# Minibinder substitutions against an AAA domain-containing protein

The target was an AAA domain-containing protein from Nitrosomonas communis.

Target sequence: MKRLILVVGRSGQGKSYLARFLSFGHSFAALSVDEVYLDFVRTHCPMLYFDALNLYISPHYHAILKNRDHSMTHLGRDFVHEWLRYLATKILGLISLHDNVVVEGCLLDHCANEFQSAMASFGQVFVVSVVKQRYFLNDHELSMESVATLGLGMQEGV

Starting binder: MDESLIALADRLAALVRAVQRLDISDREARRRLLREFRETLKEFKKALRAVRDSGNTPEELRKLRSLRRSFIRLFRRFFRSIRDHDRRR

Modelled complex:
């Protein structure tokens, strides 16, 4: 059975560190939503590429973005729908090739539950929140090792 | 859209990905990345000269300066990461 872990949380909280732990230690295929967004705007809306790159790089933009609408509704409904379709296509592509997929990014914060519901037919989907290097599933704190074993049953002789 | 400006943005995007994926204990990877920073700086210098010589639009100059600021911020982050790691031993 396939596993998809969606890692959400504000920038700088430790999402990419968890994704690397899963990738290097537990053979997860990892996808950075920020990198997907850069690829999306480079090809679909080059006018935004420079702004997106500046936000991606700057630690000061993370502090500035704390009050910003990460749903990107200020860019228009069609843009948001095209972006979410593009992201969904990339995630489904990884799921088709890999049993264990981790996707991380703050741009998921506003759509993770919708993606969880939409992708439930392809496997088990978990939404893990990261706050200050602490990891939560449905308000239950987990270690990184516990995240890596989500959806794996206890050994019972079978 | 200025093709040289897009090329600089592409190089900077590649640098960002490389910094994020860097195993800071891998000294050869650190050296390779430092070389890429140096080459990218040369490209910024070339682009700034080209803008000065051609009388480009204020918008193109703003974007170039913005990319250069982001490049400098990224380099400071990379250098700080190396110093912090090396101090821990």
């Amino acid at each position: 059975m396939k596993r998809l872990i969606l890692v959400v949380g504000r920038s700088g909280q430790g999402k990419s560190y968890l994704a690397r732990f899963l990738s290097f230690g537990h053979s997860f295929a990892a996808l950075s939503v920020d990198e997907v967004y850069l690829d999306f705007v480079r090809t679909h809306c080059p006018m935004l590429y420079f702004d997106a790159l500046n936000l991606y790089i700057s630690p000061h933009y993370h502090a500035i973005l704390k009050n910003r609408d990460h749903s990107m509704t200020h860019l228009g409904r069609d843009f948001v729908h095209e972006w979410l379709r593009y992201l969904a296509t990339k995630i489904l592509g990884l799921i088709s090739l890999h049993d264990n997929v981790v996707v991380e990014g703050c741009l998921l914060d506003h759509c993770a539950n919708e993606f969880q519901s939409a992708m439930a037919s392809f496997g088990q989907v978990f939404v893990v929140s990261v706050v200050k290097q602490r990891y939560f599933l449905n308000d239950h704190e987990l270690s990184m090792e516990s995240v890596a074993t989500l959806g794996l049953g206890m050994q019972e002789g079978v | 859209m200025d093709e040289s400006l897009i090329a600089l943005a592409d190089r900077l995007a590649a640098l960002v990905r490389a910094v994020q994926r860097l195993d800071i204990s891998d000294r050869e990877a650190r050296r390779r990345l430092l070389r890429e920073f140096r080459e990218t700086l040369k490209e910024f210098k070339k682009a700034l000269r080209a803008v000065r010589d051609s009388g480009n639009t204020p918008e193109e100059l703003r974007k170039l300066r913005s990319l250069r600021r982001s490049f400098i911020r990224l380099f400071r982050r990379f250098f700080r990461s190396i110093r912090d790691h090396d101090r821990r031993r």

All structures and binding outcomes here are computed predictions, with no affinity measurements behind them.

## 1. L5H

The starting binder served as the first template. Its L5, in helix 1, rested against the target's F50. On a quick pass, L5H seemed to hurt predicted binding. The mutant could not be placed reliably on the target. Histidine is more polar than leucine and probably made a poorer partner for the phenyl ring.

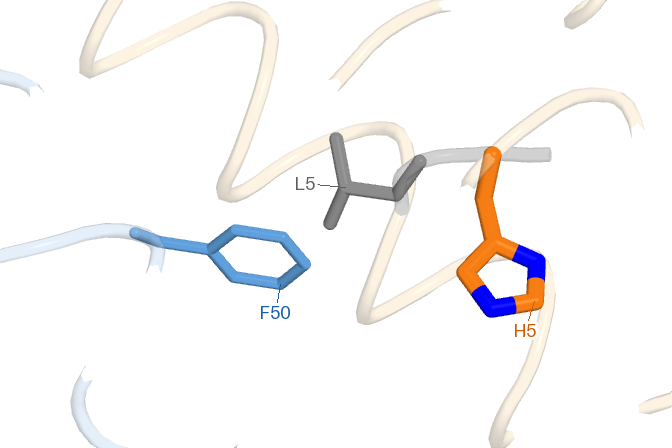
L5H beside target F50, with the old side chain in gray, the new one in orange and target residues in blue. Dashes in these pictures mark polar contacts in a single prediction; only those that persist from model to model count as bonds in the text.

## 2. R73N

The binder's R73, in helix 3, only grazed the target's S58. Relative to the template, R73N did essentially nothing to modelled binding. The asparagine made no consistent contact, suggesting that the arginine had contributed little. The template was kept.

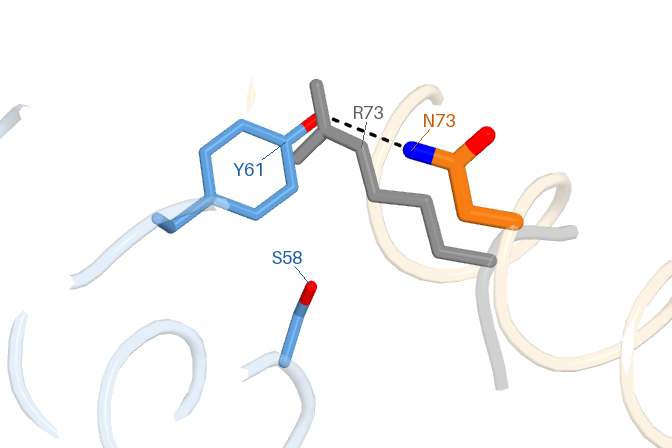
R73N with target S58 and Y61.

## 3. I6S

I6, in the binder's helix 1, lightly brushed the target's R42 and F50. The predicted change for I6S was a decrease in binding. No dependable bound arrangement emerged. Even a lightly touching isoleucine may have provided nonpolar cover that a small, polar serine could not.

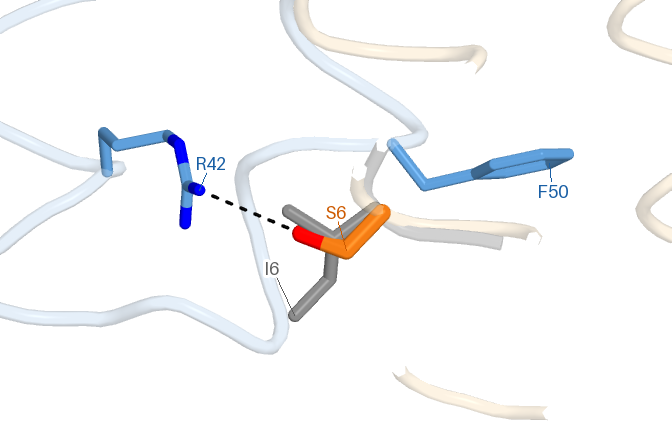
I6S with target R42 and F50.

## 4. S66Q

The binder's S66, in helix 3, hydrogen-bonded to the target's N54. With S66Q applied, binding was expected to persist about unchanged. Glutamine kept the hydrogen bond and also leaned against N54, so the site apparently tolerated either polar side chain. The template retained serine.

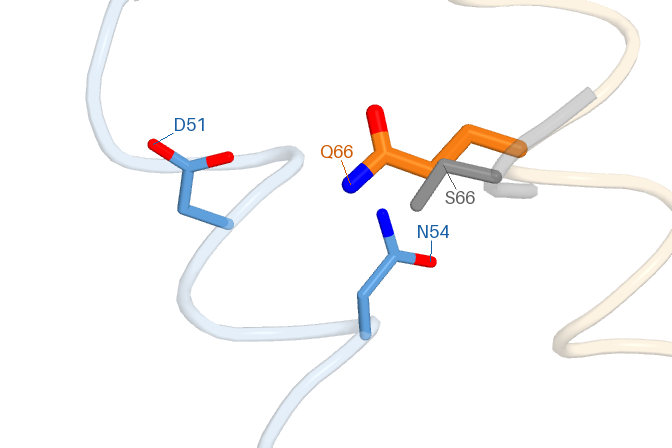
S66Q with target D51 and N54.

## 5. D10S

D10, in the binder's helix 1, lay against the target's R42, formed a salt bridge with it and hydrogen-bonded to target Y49. D10S seemed to diminish predicted affinity sharply. The mutant's position on the target became uncertain. Serine has neither the charge nor the reach of aspartate, which probably cost it that polar anchor.

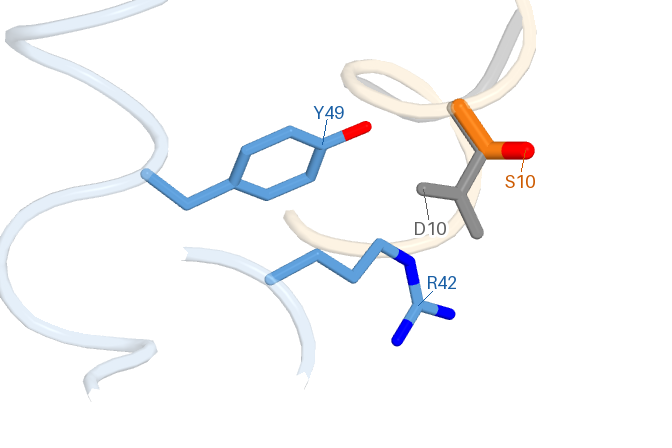
D10S laid onto the earlier design's pose, with target R42 and Y49.

## 6. Q20K

The binder's Q20, in helix 1, sat against the target's Y56 and hydrogen-bonded to it. Given Q20K, the model expected greatly improved binding, and this mutant became the template.

K20 stayed against Y56, hydrogen-bonded to that residue's backbone and made a backbone hydrogen bond with target R20. Helix 3 also engaged more: binder K63 bonded to the backbone of target M47, while binder L64 and L67 met target F50 and L53, respectively. Binder L12 lost target I57. Lysine's long chain can lie along a ring while its amine reaches a carbonyl, which may have seated the whole binder better.

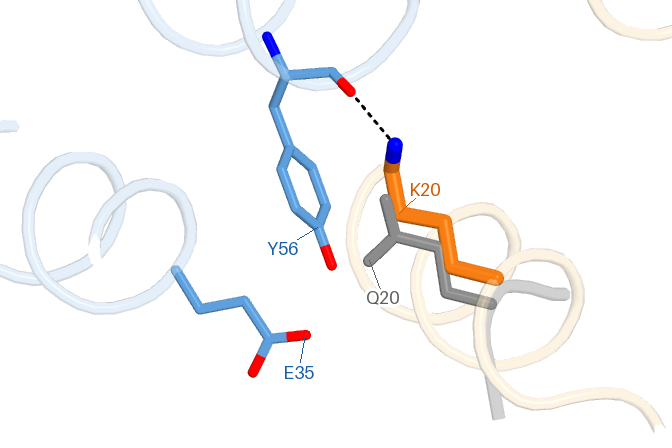
Q20K with target E35 and Y56.

## 7. A13K

A13, in the binder's helix 1, made only glancing contact with the target's L38, Y49, L53 and Y56. At first look, A13K appeared to hurt predicted binding. The lysine touched L38 and formed a salt bridge with target D39, while binder I6 lost its contact with target R42. The new ion pair probably did not repay the cost of putting a charge among largely nonpolar side chains.

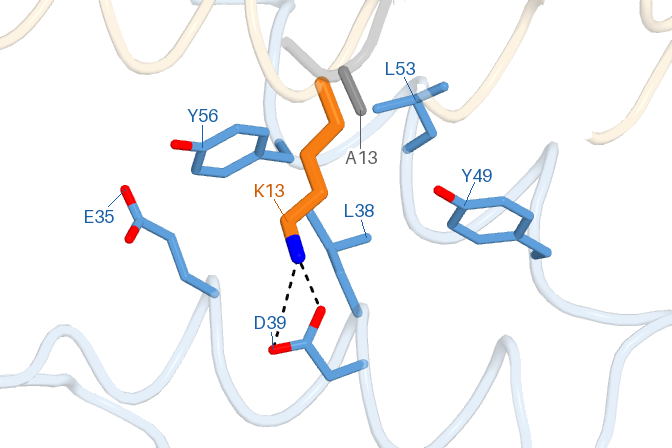
A13K with target E35, L38, D39, Y49, L53 and Y56.

## 8. A9S

The binder's A9, in helix 1, nestled against the target's Y49 and F50. What A9S did to modelled binding was reduce it drastically. No trustworthy complex was obtained. Serine adds only a hydroxyl, but burying one against aromatic rings without a hydrogen-bond partner is costly, and serine also favors helices less than alanine does. Either could have contributed.

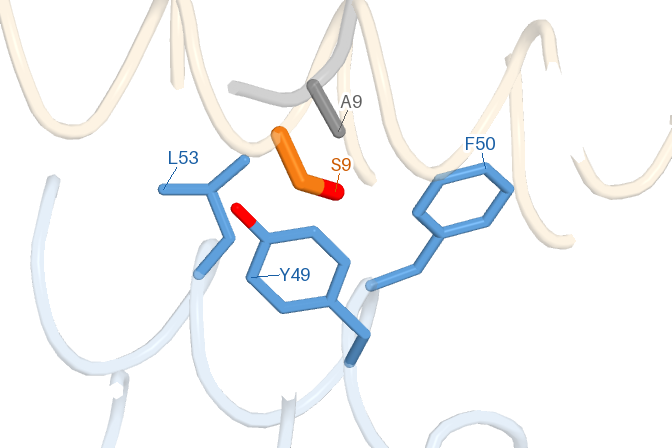
A9S laid onto the earlier design's pose, with target Y49, F50 and L53.

## 9. S70Y

S70, in the binder's helix 3, hydrogen-bonded to the target's N54 and touched its I57. For S70Y, the computed change in binding was a decrease.

Tyrosine preserved both interactions and added side-chain contact with N54, and binder L5 regained target F50. However, the binder's I6, K63 and L64 lost the target's R42, M47 and F50, respectively. The bulky ring may have shifted helix 3, trading a local gain for losses elsewhere.

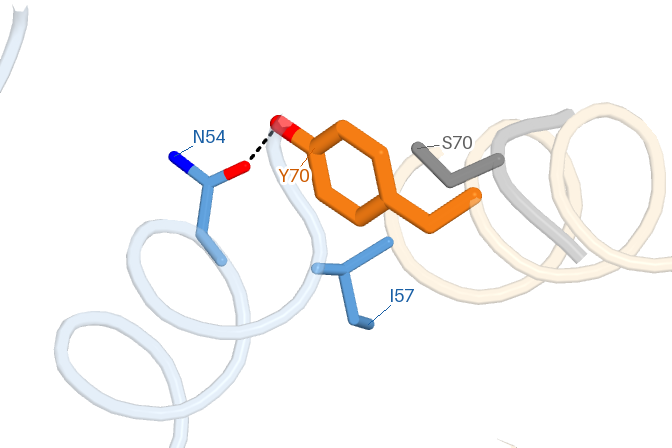
S70Y with target N54 and I57, the old binder laid onto the new pose.

## 10. D10S

D10S was tried again, now on the template carrying K20, where binder D10 still engaged the target's R42 and Y49. With the substitution applied, binding was expected to weaken severely. Again the mutant could not be positioned with any certainty, suggesting that K20 could not compensate for the missing carboxylate.

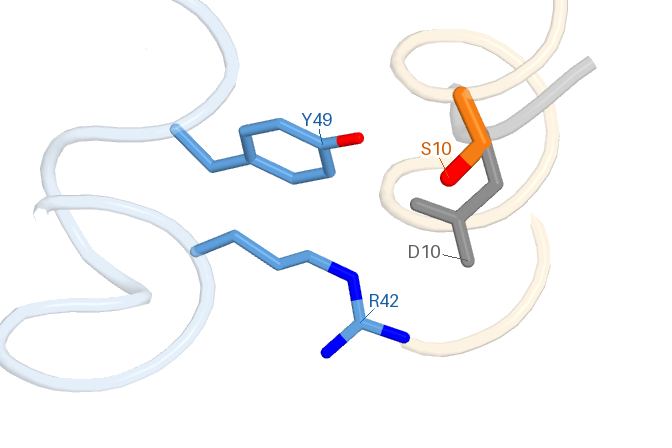
D10S with target R42 and Y49, the variant laid onto the earlier design's pose.

## 11. S70F

S70F put phenylalanine in place of the binder serine that bonded to the target's N54 and touched its I57. It seemed to lower predicted affinity.

The ring met target I57 and S58 but could not supply the hydrogen bond. The binder's K63, L64 and L67 also lost the target's M47, F50 and L53, respectively. Since tyrosine had kept the hydrogen bond and still fared worse than serine, bulk was the likelier shared problem.

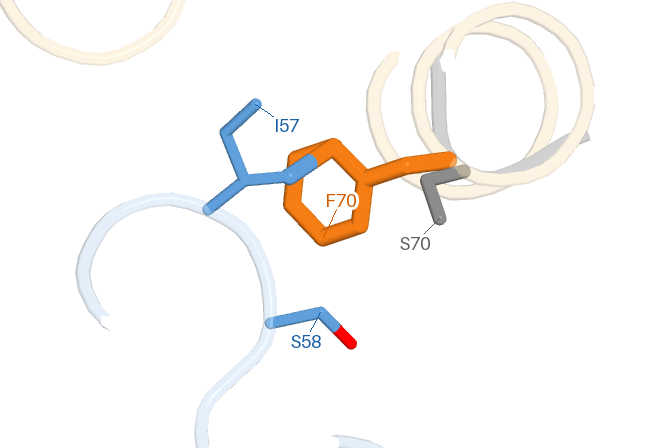
S70F with target I57 and S58, the old binder laid onto the new pose.

## 12. L64Y

The binder's L64, in helix 3, leaned on the target's F50. Given L64Y, the model anticipated diminished binding.

Tyrosine found no lasting contact. Binder L12 and R77 picked up target I57, but the binder's I6, K63 and L67 let go of the target's R42, M47 and L53. The larger, stiffer side chain probably could not occupy leucine's place beside F50.

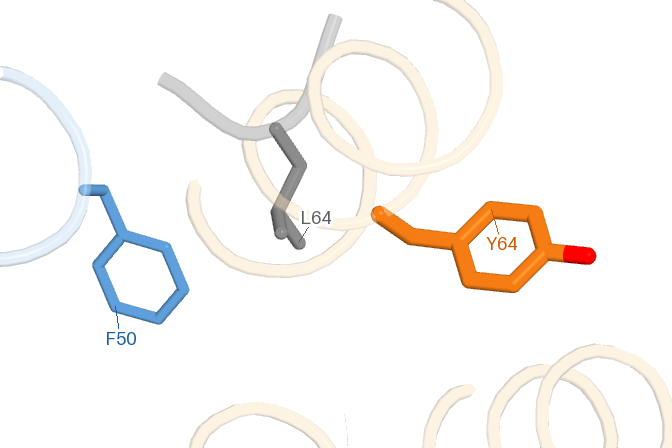
L64Y with target F50.

## 13. I6D

In this template, binder I6 lay against the target's R42. A quick check of I6D suggested a heavy loss of predicted binding. The mutant had no reliable binding mode, although a salt bridge with R42 might have seemed plausible. The charge may have been poorly tolerated near the target's aromatic rings, or repelled by binder D10 one helical turn away.

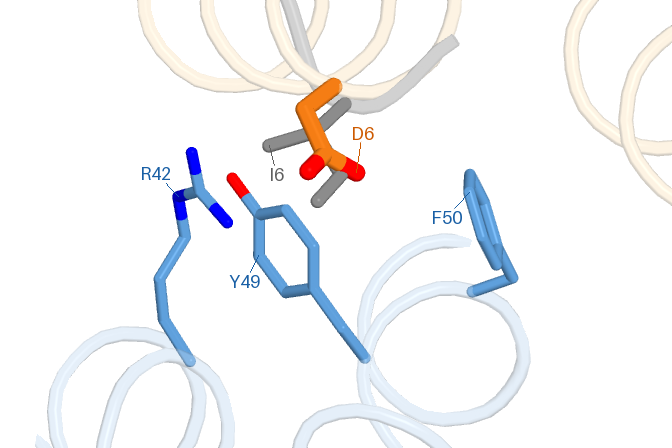
I6D with target R42, Y49 and F50.

## 14. L64T

L64T placed a smaller, β-branched residue where the binder's leucine touched target F50. Compared with the template, it reduced modelled binding.

Threonine made no persistent contact. Binder K63 lost target M47, and binder L67 lost target F50 and N54. Gains by binder L5 at target F50, and by binder L12 and R77 at target I57, evidently did not compensate. Together with L64Y, this suggested a preference for leucine's size and nonpolar shape.

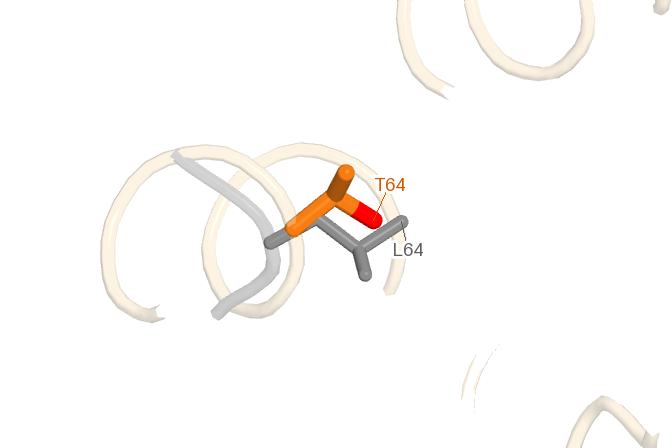
L64T, with the old binder laid onto the new pose and no target residue close enough to draw.

## 15. I6E

I6E replaced the binder isoleucine resting on target R42 with glutamate. The predicted effect on binding was a large decrease. As with aspartate, no convincing placement emerged. Extra reach did not help, so the trouble was probably the negative charge and the loss of nonpolar surface.

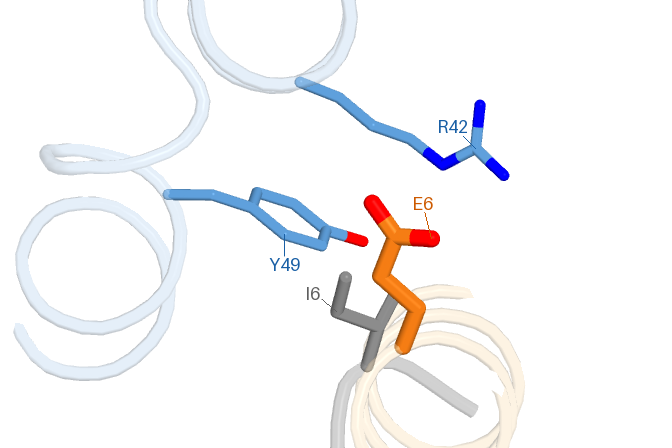
I6E with target R42 and Y49.

## 16. A13F

A13F put a ring where the binder's alanine just skimmed the target's L38, Y49, L53 and Y56. With it applied, binding was expected to strengthen, and the mutant became the template, carrying K20 and F13.

Phenylalanine settled against target E35, L38 and Y56. Binder L5 regained target F50, although binder I6 and K63 lost target R42 and M47. Alanine had apparently left room in a mostly hydrophobic hollow, which phenylalanine could fill without the charge that lysine had brought.

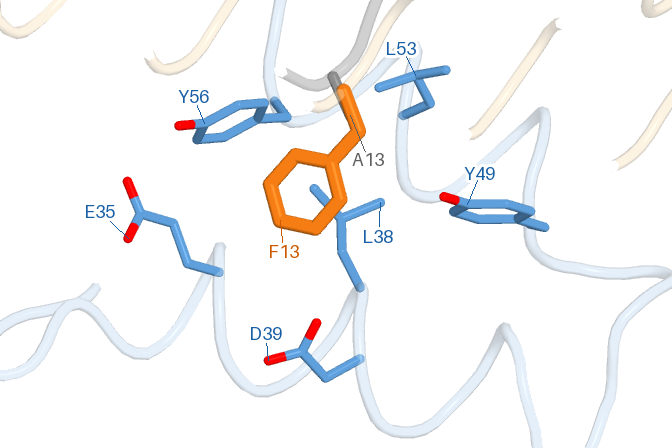
A13F with target E35, L38, D39, Y49, L53 and Y56.

## 17. I6F

Binder I6 now only brushed the target's R42, P46 and Y49. I6F seemed to enhance predicted affinity and was carried forward alongside F13 and K20.

The ring lay against target R42, P46, Y49 and F50. Binder E3 gained a salt bridge with R42, while binder L5 lost F50. A broad nonpolar face probably suited this patch of proline, aromatic rings and arginine stem, consistent with the poorer results for serine, aspartate and glutamate.

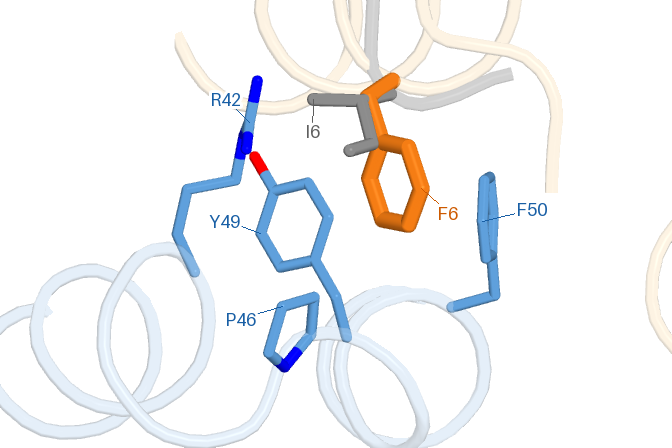
I6F with target R42, P46, Y49 and F50.

## 18. V16R

The binder's V16, in helix 1, fitted against the target's Y56 and I57. Given V16R, the model expected much weaker binding, so the template stood.

The binder shifted on the target. R16 formed a salt bridge with target D34 and touched L38, binder K20 reached target S32 and E104, and binder L5 met target F50. Meanwhile, the binder's E3, F6 and D10 all lost contacts with target R42. Arginine was probably too long and polar for valine's site, and the new ion pairs did not offset the displacement.

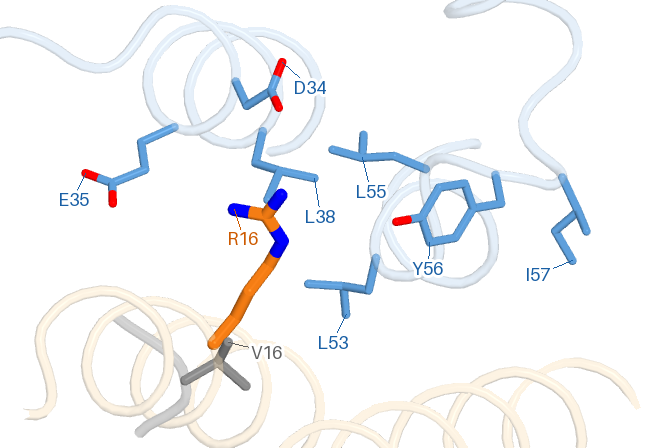
V16R with target D34, E35, L38, L53, L55, Y56 and I57.

## The resulting design

The best design overall combined I6F, A13F and Q20K. It was predicted to bind far better than the starting binder, and its interface was modelled with confidence.

Final binder: MDESLFALADRLFALVRAVKRLDISDREARRRLLREFRETLKEFKKALRAVRDSGNTPEELRKLRSLRRSFIRLFRRFFRSIRDHDRRR

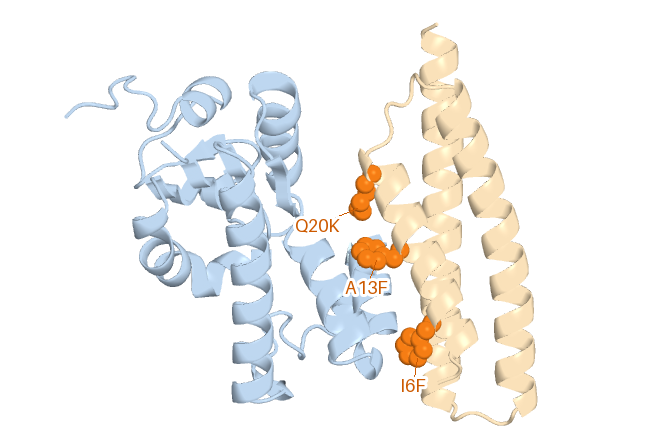
The whole final complex, with the target in pale blue, the binder in pale orange and the side chains changed from the start as orange spheres.

## What this target wants from a binder

The predictions favored nonpolar side chains of the right size along the target's L38, Y49, F50, L53, Y56 and I57. On binder helix 1, that meant phenylalanine at 6 and 13, alanine at 9 and valine at 16. On helix 3, it meant leucine at 64, beside target F50.

Polar and charged residues complemented that surface. Binder D10, paired with target R42 and Y49, appeared especially important, and lysine at 20, against target Y56, gave the largest predicted gain. Serine at 70 suited target N54, while 66 accepted serine or glutamine and 73 seemed to matter little.

The predictions argued against histidine at 5, serine at 6, 9 or 10, acids at 6, lysine at 13 and arginine at 16. They also disfavored aromatic rings at 70 and tyrosine or threonine at 64. Filling spare hydrophobic space while preserving the R42 anchor fared better than adding salt bridges from within the nonpolar patch.